# Fitting a minibinder to a flavin reductase

How does a small helical protein hold on to a surface where oily and charged groups sit side by side? This site on a flavin reductase from Chloroflexota, built mostly from strands and loops, mixes phenylalanine, leucine and proline with arginines, acidic side chains and exposed backbone. A binder has to cover the nonpolar parts while leaving the polar ones with partners or water.

Target sequence: MPLLKNDEETTMSDYELTGTRVEVLRHIPYGIHIITTRDHEGLHAASVSWVMQVSFEPTRLAVALRTPSRILQHVLNSQVFALNLIGREQADMAHAFFRYTHAGFDQDTLNGYRCRPGETACPLFVEAAAWIECQNVCTIQDCGDHTLIIADVVEVGMRPGAFVPLDLWESPWSYGG

Starting binder, 69 residues: MERLTREDFERLFERLKGKSIKRIAEEIAAALRESGESLSEETIARFLRRGGKNLSEVISAIEYAARSQ

Predicted complex (target, then binder):
């Protein structure tokens, strides 16, 4: 790297790189989903975007959750969770769970949305287009300000008919960059 | 009718220590019915298999599923 070029480019390249970095990282496609679990303190839900499949055999998902967060603590307590996949028309539902939500065991709603226990006893939203139930949660540490959890997929389901998933890119929100 | 407390479940599981999953599921289902709740033996057995040694998780699964009937 030439010394003269470094001096002349530092202001411009640093500023442009910062703006380009955020824009590029936001082009990674993600959905917006609602993660649910239950433990001895009740039912728990929060919206989540950073989800990916990481294995075919066994079928596994990875989810990145803020460190610390109440939803992370409860998923680790229970060792189960469900991802509730919602459609593009359900942005208000995703927004309702941007704040961590909790309910007792005798409640059949979370934030006014009806739910029922799945095969893992995780809450599944009746209005969700699809759901993925996971167990055997393990963690990857030192990922920065999120903890990566990895779990086995053990049950899946879907409402009849096709749906267009709620897409972070097309939403009024951002998470990333 | 009074629902089984977490302490009630803990006492039941201690009494049933060493029994088969089938026997434990039968006894838990019966105790739930006596308390006015309902959950199938098949569902309880599934929670037992999935929960492994984590008794707190198994009890939480049973509590939620039984109260949602």
């Amino acid at each position: 790297m030439p010394l003269l070029k470094n001096d002349e480019e530092t202001t411009m390249s640093d500023y442009e790189l910062t703006g380009t970095r955020v824009e590029v990282l936001r082009h990674i496609p993600y959905g917006i989903h609602i993660i649910t679990t239950r433990d001895h303190e009740g039912l728990h839900a929060a919206s989540v975007s950073w989800v990916m499949q990481v294995s075919f055999e066994p079928t596994r998902l990875a989810v990145a959750l803020r460190t610390p967060s109440r939803i992370l603590q409860h998923v680790l307590n229970s060792q189960v969770f469900a991802l509730n996949l919602i459609g593009r028309e359900q942005a208000d539902m995703a927004h309702a769970f941007f704040r961590y939500t909790h309910a007792g065991f005798d409640q059949d709603t979370l934030n006014g949305y009806r739910c029922r226990p799945g095969e893992t006893a995780c809450p599944l939203f009746v209005e969700a287009a699809a759901w993925i139930e996971c167990q055997n949660v393990c963690t990857i540490q030192d990922c920065g300000d999120h903890t990566l959890i990895i779990a086995d997929v053990v049950e899946v389901g879907m409402r009849p008919g096709a749906f267009v998933p709620l897409d972070l890119w097309e939403s009024p929100w951002s998470y990333g960059g | 009718m009074e629902r089984l407390t977490r302490e009630d479940f803990e006492r039941l599981f201690e009494r049933l220590k060493g029994k088969s999953i089938k026997r434990i599921a039968e006894e838990i289902a019966a105790a739930l019915r006596e308390s006015g709740e309902s959950l199938s033996e098949e569902t309880i057995a599934r929670f037992l298999r999935r929960g492994g040694k984590n008794l707190s998780e198994v009890i939480s699964a049973i509590e939620y599923a039984a109260r949602s009937q």

Every structure and every effect on binding here is computed, not measured. Each variant is compared with the reference, the best design so far.

## 1. S60W

What verdict would you give S60W, in the binder's fourth helix?

Prediction: Unfavourable; binding goes down. The serine rests against target D39 and hydrogen-bonds to the backbone of target D39 and H40. With tryptophan, no reliable binding pose emerges. A bulky ring probably cannot replace a small hydroxyl so close to this loop.

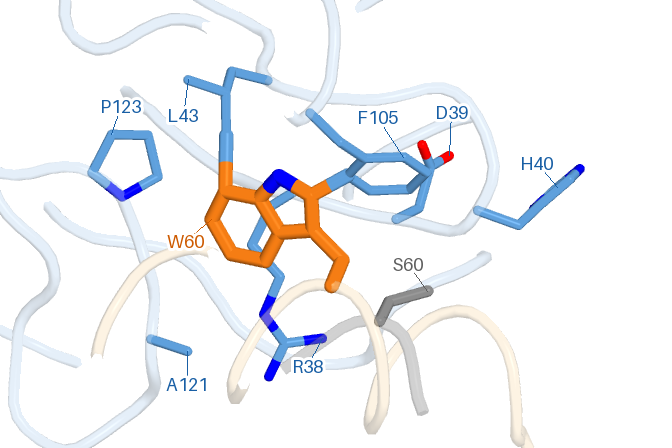
Binder S60W near target D39, H40 and F105, with the old side chain gray, the new one orange and target residues blue. Here and below, any dashes link polar atoms that lie close in one sampled model; the text counts only contacts that most of the models share.

## 2. A61E

A61E, one position along: keep or toss, binding-wise?

Prediction: Toss; binding worsens. The alanine only grazes target R38 and A121. Glutamate might seem a natural partner for that arginine, but the variant has no convincing placement on the target. There may be too little room.

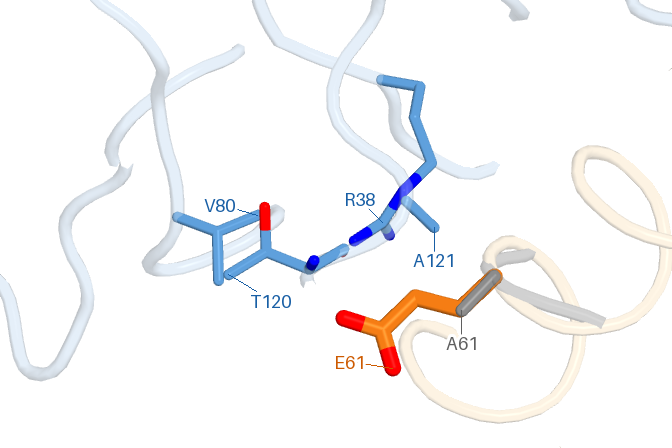
Binder A61E overlaid on the earlier pose, near target R38 and A121.

## 3. Y64V

Does Y64V, also in helix 4, improve binding, or is it a liability?

Prediction: It's a liability. The tyrosine nestles among target R38, L43, F105, R116, P117, A121 and P123. With valine, the docking becomes uncertain, suggesting that nonpolar character alone cannot reproduce the tyrosine's fit.

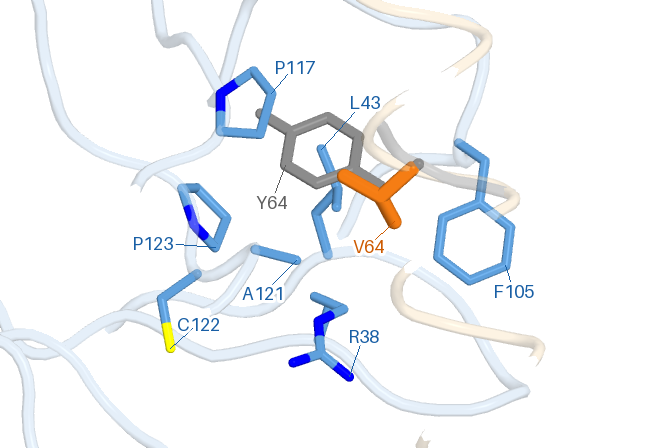
Binder Y64V overlaid on the earlier pose, among target L43, F105, P117 and P123.

## 4. A61Q

How would you judge A61Q for binding?

Prediction: Unfavourable; binding drops. Glutamine is an uncharged counterpart of glutamate, yet it too leaves the pose unresolved. Size, more than charge, looks like the difficulty beside target R38 and A121.

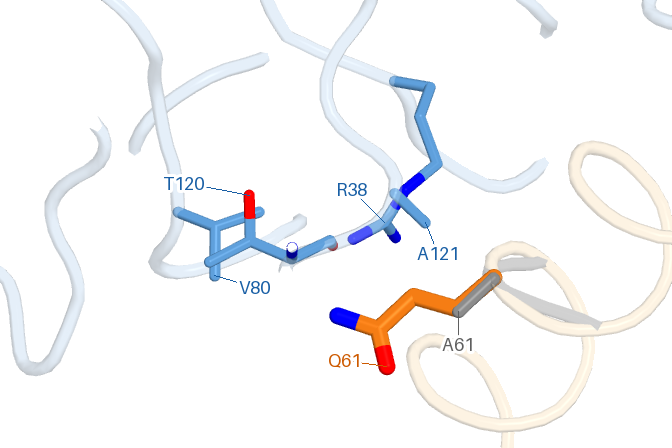
Binder A61Q overlaid on the earlier pose, near target R38 and A121.

## 5. R50N

R50N, in helix 3: keep or toss?

Prediction: Either. Binding is about the same. The arginine hydrogen-bonds to the backbone of target E119 and lies against target T120 and Q135, whereas asparagine just brushes Q135. New contacts elsewhere may compensate: binder E57 meets target D39 and bonds to the backbone of target H40, and binder S60 reaches target F105. The reference keeps its arginine.

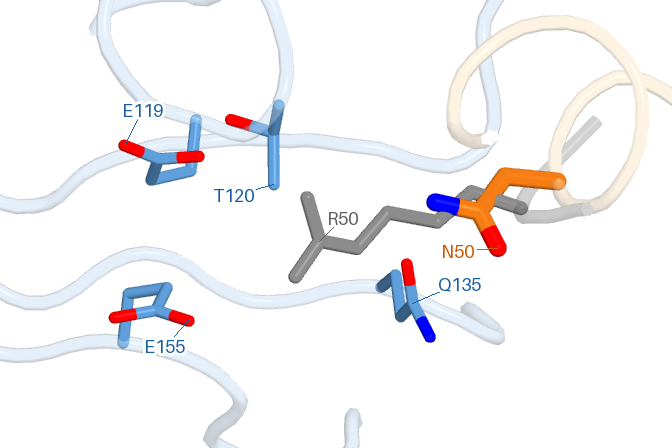
Binder R50N beside target E119, T120 and Q135.

## 6. Y64F

Is Y64F a help to binding or a liability?

Prediction: A liability. Phenylalanine keeps the ring that sits among target L43, F105 and P117 and drops only the hydroxyl, yet no dependable pose results. The tyrosine shows no hydrogen bond to the target, so its contacts do not explain this sensitivity.

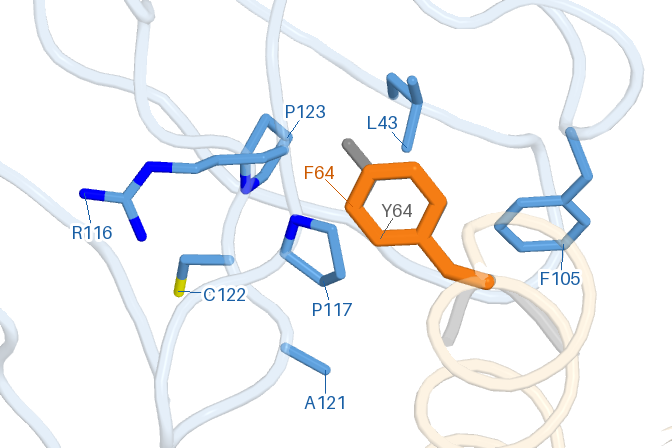
Binder Y64F among target L43, F105, R116 and P117.

## 7. A65E

What is your verdict on A65E, in helix 4?

Prediction: Unfavourable; binding weakens. The alanine lightly touches target P117, and glutamate leaves the binder without a clear position. Proline offers nothing to balance a charge, which may make a carboxylate costly here.

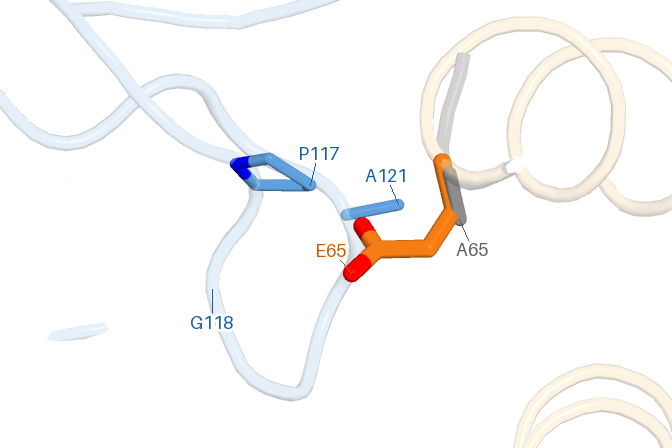
Binder A65E overlaid on the earlier pose, near target P117 and A121.

## 8. R46E

Would you keep or toss R46E, in helix 3?

Prediction: Toss; binding worsens. The arginine forms a salt bridge with target E119 and a hydrogen bond to its backbone. Reversing the charge yields no trustworthy complex, plausibly because attraction turns into repulsion.

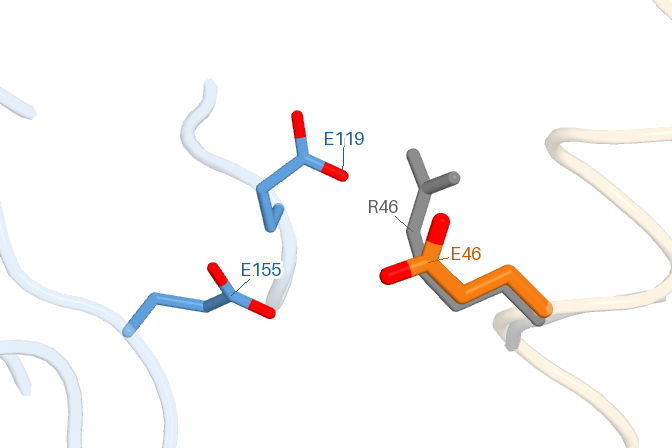
Binder R46E overlaid on the earlier pose, near target E119 and E155.

## 9. A61W

Does A61W improve binding, or set it back?

Prediction: It sets it back. The alanine's slight contact with target R38 and A121 gives way to an uncertain pose. Acidic, neutral polar and aromatic replacements now share this result, so the position probably needs to stay small.

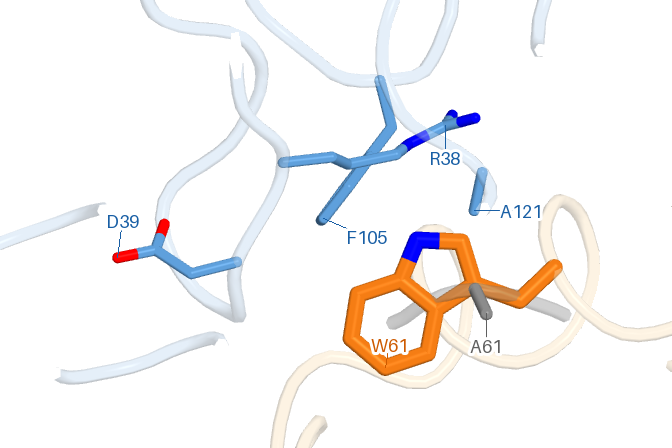
Binder A61W near target R38, D39 and A121.

## 10. R3M

What verdict would you give R3M, in a loop near the binder's N-terminus?

Prediction: Unfavourable; binding goes down. The arginine only skims target D106, yet with methionine the pose is unreliable. So faint a contact explains little, although losing a positive charge near the aspartate may matter.

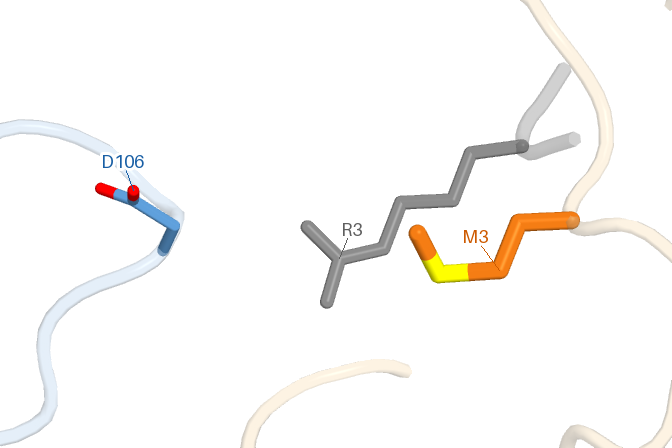
Binder R3M near target D106.

## 11. E63L

E63L, in helix 4: keep or toss, binding-wise?

Prediction: Keep; binding improves greatly. Both side chains lean on target F105, but leucine offers that ring a hydrocarbon surface and likely avoids the cost of partly burying a charge. Binder R3 also gains a salt bridge with target D106. The E63L variant becomes the reference.

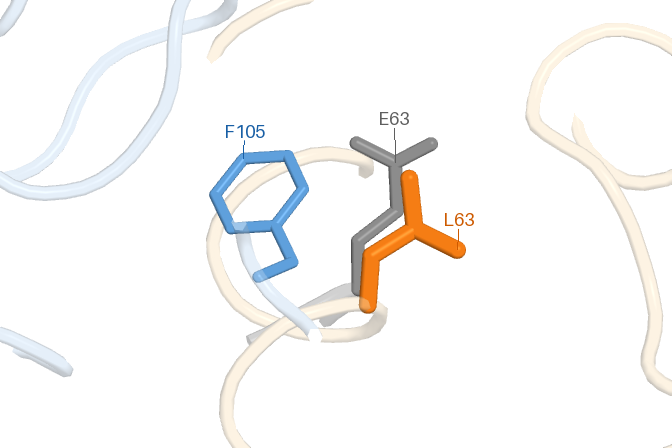
Binder E63L against target F105.

## 12. S68R

Does S68R, near the end of helix 4, improve binding, or is it a liability?

Prediction: It's a serious liability. Arginine retains the serine's contact with target P117 and extends to target D108, without forming a salt bridge. Meanwhile, binder R46 loses its hydrogen bond to the backbone of target E119, hinting that the longer side chain shifts how the binder sits.

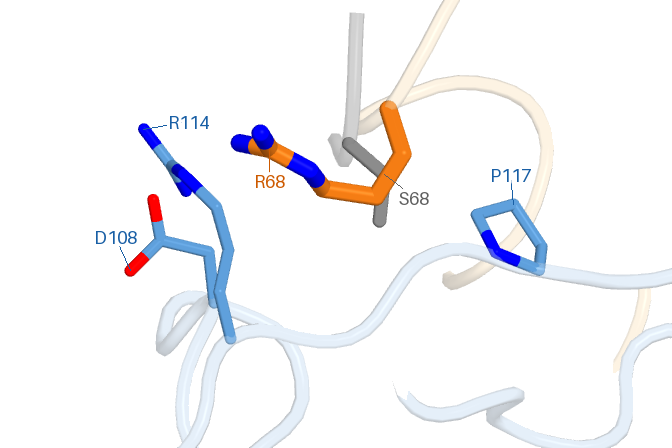
Binder S68R beside target D108, R114 and P117.

## 13. E57A

How would you rate E57A, early in helix 4?

Prediction: Very unfavourable; binding falls sharply. The glutamate's salt bridge with target R38 disappears, and alanine bonds to that arginine only through its own backbone. Binder S60 regains a hydrogen bond to the backbone of target D39, apparently too little to compensate. Target R38 may need a polar side chain facing it.

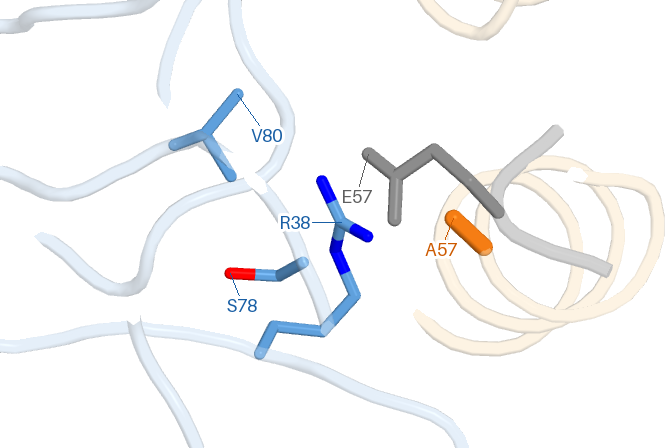
Binder E57A near target R38, S78 and V80.

## 14. Y64W

Y64W: keep or toss?

Prediction: Toss; binding worsens greatly. Tryptophan keeps most of the tyrosine's neighbours, adds target D108 and C115, and hydrogen-bonds to the backbone of target A121, while binder A65 settles against target P117. However, contact with target P123 is lost, as is the salt bridge from binder R3 to target D106. The larger ring may displace the binder, so added contacts need not mean a better fit.

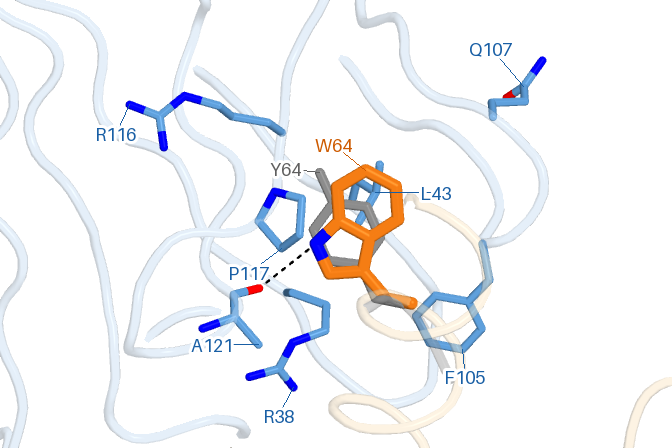
Binder Y64W among target R38, L43, F105, R116, P117 and A121.

## 15. E57S

Does E57S improve binding, or is it a liability?

Prediction: It improves binding greatly. Serine gives up the salt bridge but hydrogen-bonds to target R38 through both side chain and backbone. It also sits against target S78 and bonds to its backbone. Binder N54 and S60 gain hydrogen bonds to the backbones of target N77 and D39 respectively, while binder Y64 loses touch with target R38. Since alanine fares so poorly here, the advantage probably comes from combining small size with a hydroxyl. This variant becomes the reference.

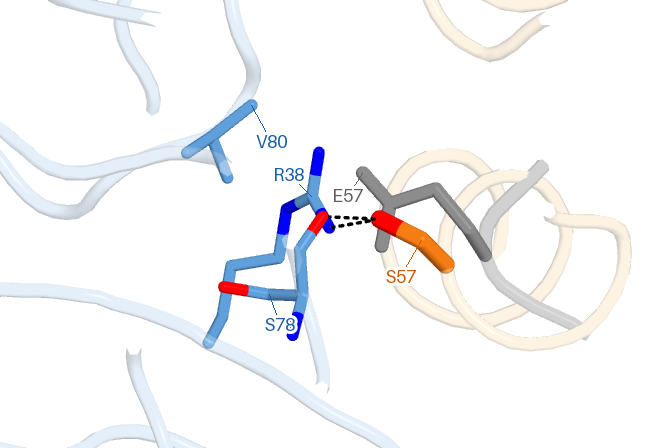
Binder E57S near target R38, S78 and V80.

## The resulting design

The best design carries E63L and E57S. It is predicted to bind far better than the start, and its interface is modelled with confidence.

Final binder: MERLTREDFERLFERLKGKSIKRIAEEIAAALRESGESLSEETIARFLRRGGKNLSSVISAILYAARSQ

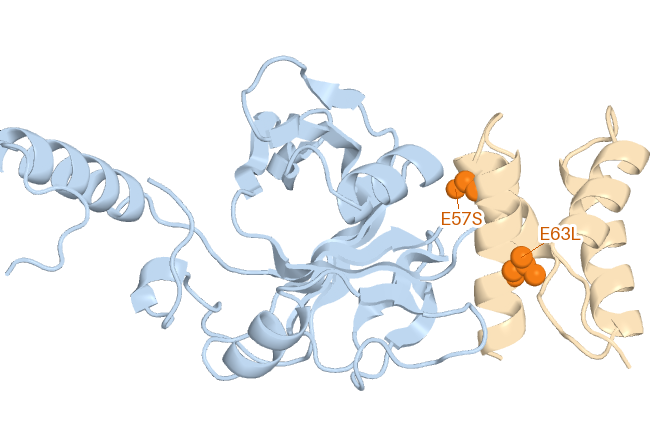
The final complex, with the target pale blue, the binder pale orange and the mutated side chains L63 and S57 as orange spheres.

## What this target wants

The predictions favour an interface centred on the binder's fourth helix. Tyrosine at 64 fits among target L43, F105, R116, P117, A121 and P123, and leucine at 63 covers target F105. Serines at 57 and 60 supply short-range hydrogen bonds, the first to target R38 and S78, the second to the backbone of target D39 and H40.

Around this centre, the models favour positive charges facing the target's acids: binder R46 with target E119, and binder R3 with target D106. Binder R67 also pairs with target D106 in the final design, though no variant tests it. Binder R50 pairs there with target E155, but asparagine is tolerated at that position in the starting design.

The predictions argue against enlarging the small binder residues at 60, 61, 65 and 68, at least with the side chains tried. They also disfavour valine, phenylalanine or tryptophan at 64, alanine at 57, and giving up the arginine at 3 or 46.